# Designing a nanobody against an Ascarididae dioxygenase homolog

The target was a 1,2-dihydroxy-3-keto-5-methylthiopentene dioxygenase homolog from Ascarididae, or possibly one domain of it.

Target sequence: MHAWQMERYACGDRRLPHHVFPPKILTPDQLHTLTGVVYYKVDIDDPNALKKRLSKVKSERNVSSSDIFQINSSFPDFEQKLEELYEPVVKDEDSVYLIMEGSAYYDVEKEEDDWIRINVEKGDLLVIPKGLPHRFTVTPKVHVFKNSSFTEKQ

Starting nanobody (VHH): QVKLQESGGGLVQPGESLTLSCAVSVRIDNFLLLGWYRQAPGKQREMVASIFFSGNANYLDSVKGRFTVSRDNTKNTVKLQMNSLKPEDTAIYYCNALSISILEAIDYWGQGTQVTVSS

Backbone model:
């Protein structure tokens, strides 16, 4: 997982890094302090490590619903779907995302027009707090992206 | 209900090959991991091979280069190609599927198929 300060008025391909110059990289602790976003690394290729890590995350939360999302660059509506997913959303509950395949950007708006870009890949788990505007796109190299999302509301 | 059914086990000579197959009663697209475990008499069940949704595979060190795991999402099957079989590969082989729901990892198991490599 890598996170950085975005330039305020990014132009061009939304899937470029769009970092400020010089790059301002954030540690997981700095990300949490600035935005409330929580990060966990999950070894999803090791079932025992996976079970232990998920049990810890679950002990901190009241999850009752889950969903699986997948997007594939070979589908004819791929670009239209990416446009829809880049529209910022604000949720009334925390959102937990576990990345299962591919790589993506989750952008969070810590202040009006002030975005942090979070690059996630397989084994990354993010918690985006309620009320924090966020948006999604995939990285340029991705062919298939898949995550699981988890929420408190049924 | 999710059901896993293994086939393809049997008795073989050292150096021979077998292909195990696992038929899954539901779509396998949404399982995190699919794989094969084995248990020899008096030993604990051990992971032999696993394959992630993306096709990335992991292997027990003693079978690397000899065994290949694969998945076929259209047929809802998982296969284990076992080449250069040795007497120490003798075991019951179990198909396994792992899913994640509500931040919990859930295992499903088949009934097992016997593989015997004569000494």
């Amino acid at each position: 997982m890598h996170a950085w300060q975005m330039e305020r008025y990014a132009c061009g391909d939304r899937r470029l890094p769009h970092h400020v110059f010089p790059p301002k990289i954030l540690t997981p602790d700095q990300l949490h302090t600035l935005t409330g976003v929580v990060y966990y690394k999950v070894d999803i290729d090791d079932p025992n490590a996976l079970k232990k890590r998920l049990s810890k995350v679950k002990s901190e939360r009241n999850v009752s619903s889950s969903d699986i999302f997948q997007i594939n660059s070979s589908f004819p509506d791929f670009e239209q779907k990416l446009e829809e997913l880049y529209e910022p959303v604000v949720k009334d509950e925390d959102s937990v995302y576990l990345i299962m395949e591919g790589s993506a950007y989750y952008d969070v708006e810590k202040e009006e027009d002030d975005w942090i870009r979070i690059n996630v890949e397989k084994g990354d788990l993010l918690v985006i707090p309620k009320g924090l505007p966020h948006r999604f796109t995939v990285t340029p190299k991705v062919h298939v992206f898949k995550n699981s999302s988890f929420t408190e509301k049924q | 209900q999710v059901k896993l059914q293994e086939s393809g086990g049997g008795l073989v000579q050292p150096g021979e090959s077998l292909t195990l197959s696992c038929a899954v009663s539901v779509r396998i697209d949404n399982f995190l991991l699919l794989g094969w475990y084995r248990q020899a008499p008096g030993k604990q069940r051990e992971m032999v091979a696993s394959i992630f949704f993306s096709g990335n595979a992991n292997y027990l060190d003693s079978v690397k280069g000899r065994f290949t795991v694969s998945r076929d999402n259209t047929k809802n099957t998982v296969k284990l190609q076992m080449n250069s079989l040795k007497p120490e590969d003798t075991a019951i082989y179990y198909c396994n599927a792992l899913s994640i729901s509500i931040l919990e990892a859930i295992d499903y198991w088949g009934q097992g198929t016997q593989v015997t490599v004569s000494s």

Residues are numbered sequentially along each chain, without an antibody numbering scheme. All structures and binding outcomes here were computed predictions rather than measurements.

The target site combined a helix, bearing Pro47, Leu50, Lys51, Leu54, Val57 and Lys58, with strands bearing Ser64 to Ser66, Met100, Glu101, Lys146 and Phe150. Loops added Ile44, Asp45, Val63 and Lys122. The starting binder laid CDR3 against the helix and nearby strand residues, while CDR1 and CDR2 met the region around target Ile44, Met100 and Lys146. Each design was made from the running best and compared with it.

## 1. N30K, F53L and I102V

The design with N30K, F53L and I102V ranked worse than the starting nanobody. Binder Asn30 had rested against target Ile68, and binder Phe53 against target Glu101 and Lys146. In CDR3, Ile102 had lain along target Val63 to Ser65 and made a backbone hydrogen bond to target Lys58. The variant could not be placed reliably, so its contacts offered no explanation.

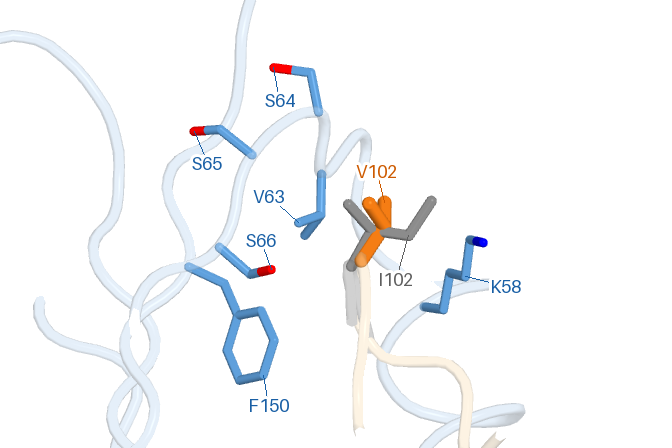
I102V is shown with the old side chain in gray, the new one in orange and target residues, including Lys58, Val63 and Ser66, in blue. In every panel, a dashed line is a polar contact in that particular model; a bond that most other predictions lack is treated as absent in the text.

## 2. N30T and D107G

Pairing N30T with D107G also ranked worse than the start. Binder Asn30 had touched target Ile68, and Asp107 in CDR3 had formed a salt bridge with target Lys51. Glycine cannot supply that charge, which may have mattered, but no dependable model of the complex emerged.

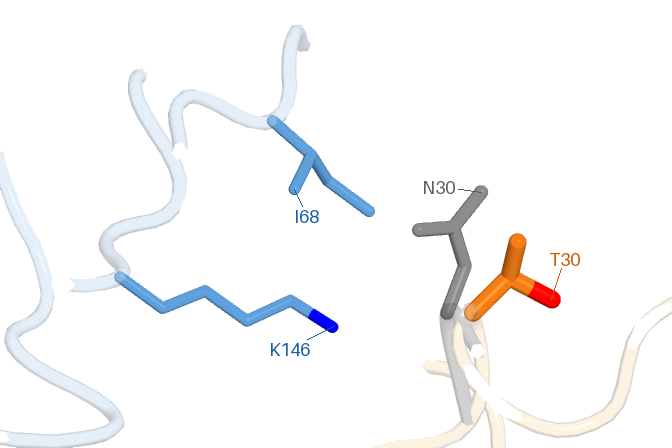
N30T is overlaid on the earlier design's pose beside target Ile68 and Lys146.

## 3. S101N, A105E and D107S

With S101N, A105E and D107S in CDR3, the nanobody ranked worse. Binder Ser101 had only grazed target Ser66 and Phe150, whereas binder Ala105 and Asp107 had both engaged target Lys51. The new binding arrangement was uncertain. Possibly a carboxylate at binder position 105 could not stand in for the one removed from 107.

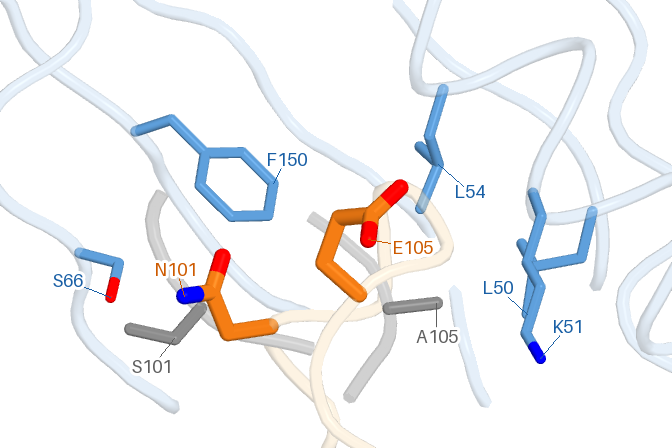
A105E and S101N are overlaid on the earlier pose near target Lys51, Ser66 and Phe150.

## 4. L32N, L33W and L103Q

The combination of L32N, L33W and L103Q ranked worse. In CDR1, Leu32 had covered target Ile44 and Met100, and its neighbor Leu33 had met target Pro47. In CDR3, Leu103 had nestled among target Val57, Lys58, Val63 and Phe150. Polar amides are costly to bury against such largely nonpolar surfaces, and tryptophan needs extra room. Without a trustworthy pose, both explanations remained conjecture.

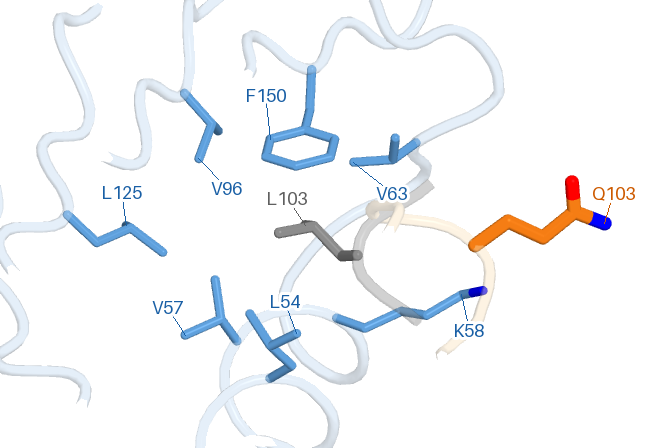
L103Q is overlaid on the earlier pose among target Val57, Lys58, Val63 and Phe150.

## 5. F53L and S54R

The CDR2 replacements F53L and S54R ranked worse as a pair. Binder Phe53 had leaned on target Glu101 and Lys146, while binder Ser54 had just reached that glutamate. Arginine might in principle have paired with it, but the prediction settled on no convincing arrangement. Loss of the aromatic surface and added bulk next door were both possible causes.

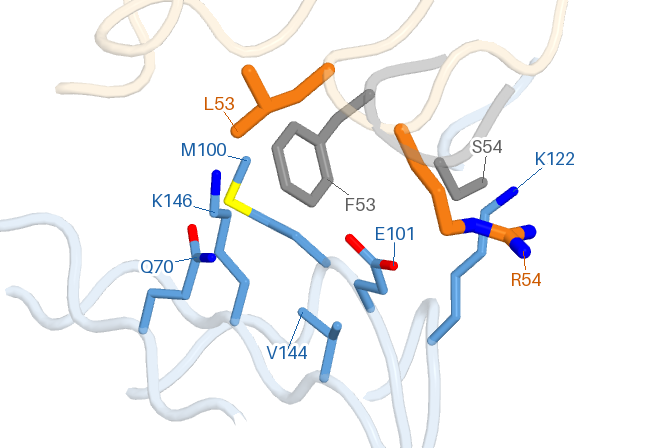
F53L and S54R are shown with target Met100, Glu101, Val144 and Lys146.

## 6. S101T, I102V and L103R

Introducing S101T, I102V and L103R gave a design that ranked worse, leaving the start as the running best. Binder Ser101 had made only slight contact, but binder Ile102 and Leu103 had both engaged target Lys58 and Val63. No reliable new contacts could be read. As in design 4, a polar residue at binder position 103 may have suited the nonpolar patch poorly, here also bringing positive charge near target Lys58.

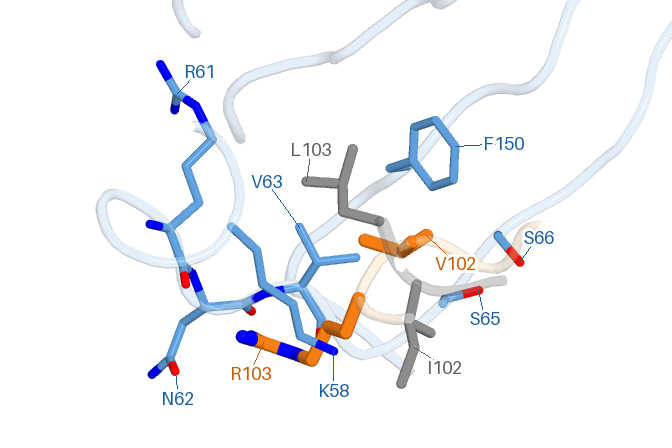
I102V and L103R are overlaid on the earlier pose near target Lys58, Arg61, Val63 and Phe150.

## 7. L32V, N58R and I102L

The design with L32V, N58R and I102L ranked better and became the running best. The smaller binder Val32 kept its contact with target Met100 but lost Ile44 in this model. In CDR2, Asn58 had hardly reached target Asp45, whereas the longer arginine hydrogen-bonded to its backbone.

Binder Leu102 retained the isoleucine's contacts and added a backbone hydrogen bond to target Ser66. Leucine branches farther from the main chain, which may have let CDR3 settle against the strand. Either new hydrogen bond could have helped.

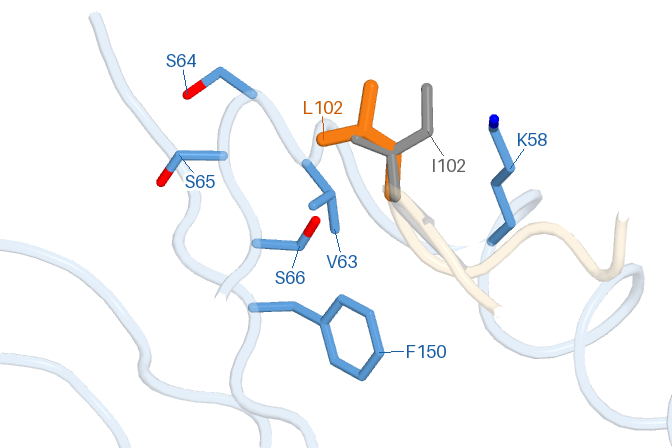
I102L is shown beside target Lys58 and Val63 to Ser66.

## 8. V32Y, A105T and D107N

Together, V32Y, A105T and D107N ranked far worse than design 7. Binder Val32 had contacted target Met100, while binder Ala105 and Asp107 had held target Lys51. The variant had no credible placement. Tyrosine may have crowded the CDR1 contact, and neutral asparagine could not preserve the salt bridge, but the effects were not separable.

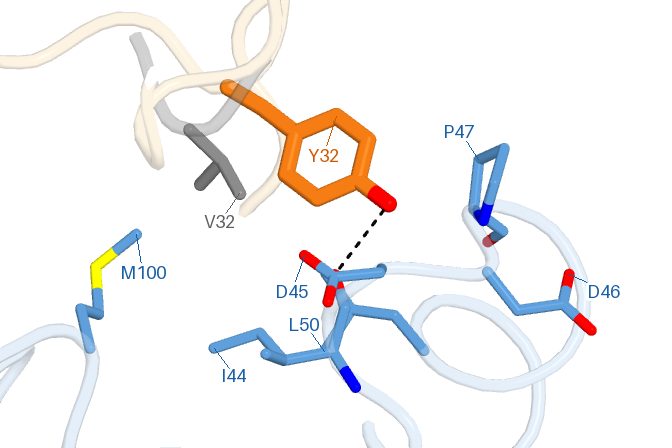
V32Y is shown near target Ile44, Pro47 and Met100.

## 9. F52L and S54G

With F52L and S54G in CDR2, the nanobody ranked far better than design 7, and both replacements were carried forward. Binder Phe52 had rested on target Asp45 in that design, whereas leucine reached target Ile44 and Lys122 as well. Binder Ser54 had lacked a steady contact, and glycine lightly brushed target Glu101.

Nearby, binder Phe53 gained contact with target Val144, and binder Arg58 formed a salt bridge with target Asp43. A smaller side chain and a flexible glycine may have let the whole loop fit more closely, although neither was tested alone.

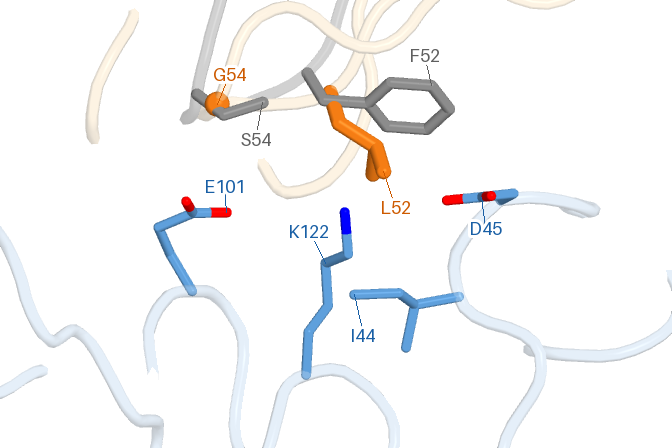
F52L and S54G are shown with target Ile44, Asp45, Glu101 and Lys122.

## 10. F53V, S101D and E104L

The set F53V, S101D and E104L ranked worse than design 9. Binder Phe53 had spanned target Glu101, Val144 and Lys146, but valine met only target Met100. Binder Leu52 also lost target Ile44, and binder Arg58 lost its bridge to target Asp43.

There were gains: binder Asp101 hydrogen-bonded to target Ser66, binder Leu104 pressed against target Lys58, and binder Asn30 regained target Ile68. The disruption around CDR2 seemed to outweigh them.

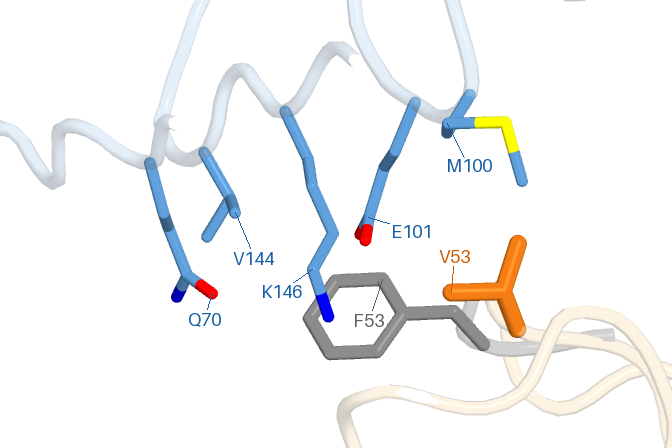
F53V is shown among target Met100, Glu101, Val144 and Lys146.

## 11. N56G, I100T and L102A

Making N56G, I100T and L102A produced a design that ranked worse than design 9. Glycine at binder position 56 gave up a faint contact with target Lys122. Binder Thr100 still met target Leu54 and Phe150 but no longer Leu50. Binder Ala102 kept both backbone hydrogen bonds yet lost the packing along target Val63 to Ser65, and binder Arg58 lost its hydrogen bond to target Asp45. Reduced nonpolar burial by CDR3 was a plausible cause.

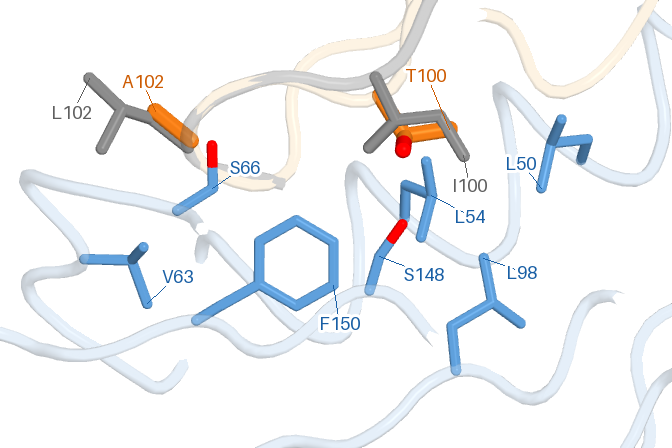
L102A and I100T are shown with target Leu50, Leu54, Val63 and Phe150.

## 12. L98I, I100V and S101R

The CDR3 replacements L98I, I100V and S101R ranked better than design 9, giving a new running best. Binder Ile98 stayed on target Pro47, and binder Arg101, like the serine, only skimmed target Ser66 and Phe150. Binder Val100 kept target Leu54 and Phe150 and lost Leu50, as threonine had, but brought no hydroxyl to that nonpolar surface.

Elsewhere, binder Leu52 lost target Lys122, and binder Arg58 lost its bridge to target Asp43. The contacts did not explain the improvement.

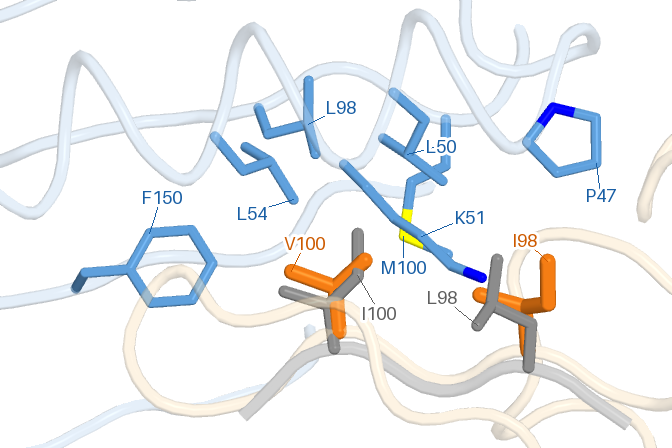
I100V and L98I are shown near target Pro47, Leu50, Leu54 and Phe150.

## 13. F31W, R101K and L102Y

The design carrying F31W, R101K and L102Y ranked far worse than design 12. In CDR1, tryptophan lost the slight contact of Phe31 with target Met100, while binder Lys101 remained as peripheral as the arginine. Binder Tyr102 kept the leucine's contacts and also lay against target Ser66.

In CDR2, Leu52 lost target Ile44, and Phe53 exchanged target Val144 for Met100. The larger rings may have shifted the binder, though these changes did not clearly account for so large a drop.

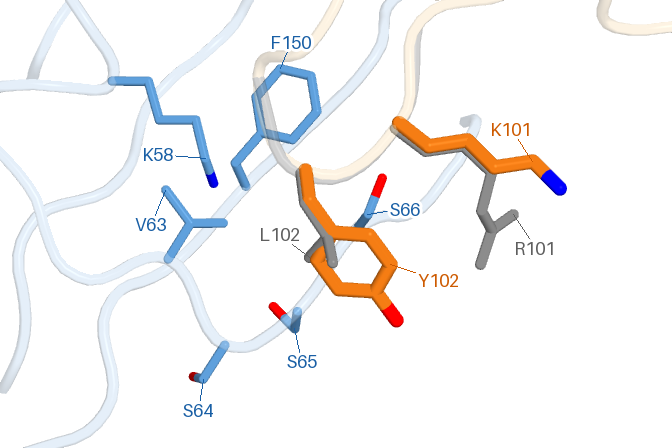
L102Y and R101K are shown with target Lys58, Val63 to Ser66 and Phe150.

## 14. D29S, V100I and D107E

Compared with design 12, the combination of D29S, V100I and D107E ranked worse. In CDR1, Ser29 preserved the backbone hydrogen bond to target Lys146. Binder Ile100 added target Leu50 and Met100 to the valine's contacts, and binder Glu107 kept the salt bridge to target Lys51 while also lying against it. More contact did not mean better predicted binding, and the cause was unclear.

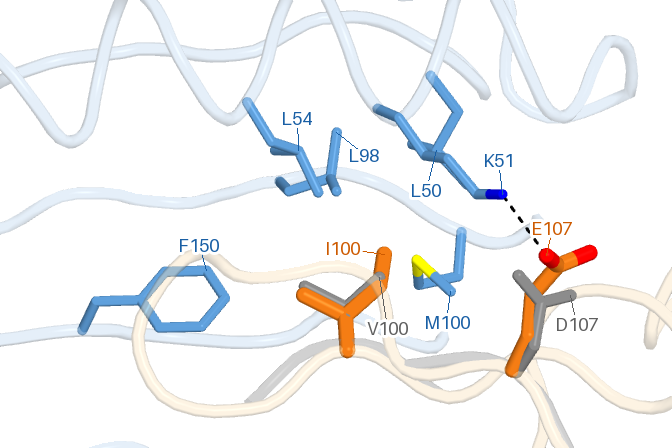
V100I and D107E are shown with target Leu50, Lys51, Met100 and Phe150.

## 15. V100I, L102I and D107E

With V100I, L102I and D107E, the design ranked worse than design 12. Binder Ile100 and Glu107 behaved as in design 14, and binder Glu104 gained a salt bridge to target Lys58. Binder Ile102, however, lost the backbone hydrogen bond to target Ser66 and the packing against Ser64 and Ser65. This agreed with the reading of design 7, although the two replacements shared with design 14 could also have been responsible.

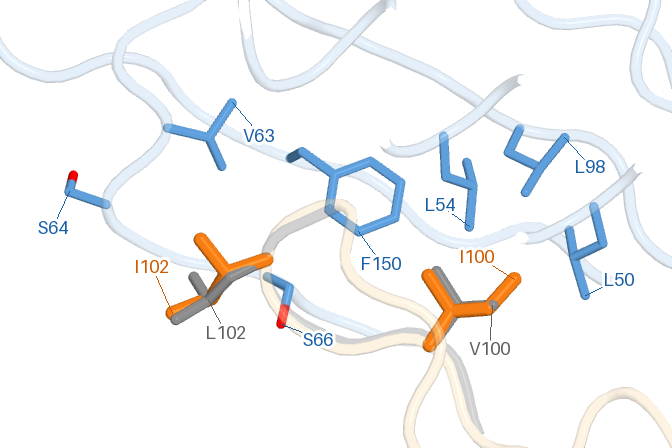
L102I and V100I are shown near target Leu54, Val63, Ser66 and Phe150.

## The overall best and the target's preferences

Design 12 was the overall best and ranked far better than the start, with a confidently predicted interface. It carried L32V, F52L, S54G, N58R, L98I, I100V, S101R and I102L.

Final nanobody: QVKLQESGGGLVQPGESLTLSCAVSVRIDNFVLLGWYRQAPGKQREMVASILFGGNARYLDSVKGRFTVSRDNTKNTVKLQMNSLKPEDTAIYYCNAISVRLLEAIDYWGQGTQVTVSS

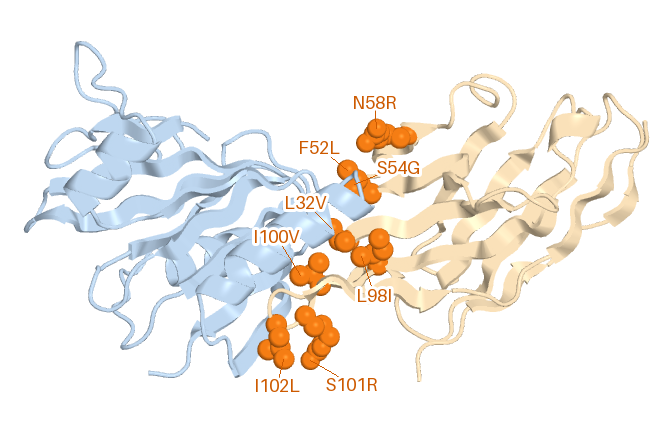
The whole final complex is shown with the target in pale blue, the binder in pale orange and side chains that differ from the start as orange spheres.

Because replacements always came in groups, preferences at single positions were inferences. In CDR3, the predictions favored aliphatic side chains: Ile98 on target Pro47, Val100 on target Leu54 and Phe150, and Leu103 among target Val57, Val63 and Phe150. At binder position 102, leucine combined packing along target Val63 to Ser65 with backbone hydrogen bonds to target Lys58 and Ser66. The binder's small Ala105 and acidic Asp107 suited target Lys51.

In CDR1 and CDR2, the predictions favored modest nonpolar residues at 32, 33 and 52, facing target Ile44, Asp45, Pro47 and Met100. They also favored binder Phe53 across target Glu101, Val144 and Lys146, a glycine beside that ring, and binder Arg58, which in the final model made both a hydrogen bond and a salt bridge with target Asp45.

The changes to avoid, judging by the designs that ranked worse, were polar residues at binder positions 32, 100 or 103, loss of the ring at 53, smaller, beta-branched or aromatic residues at 102, and neutralizing or lengthening Asp107.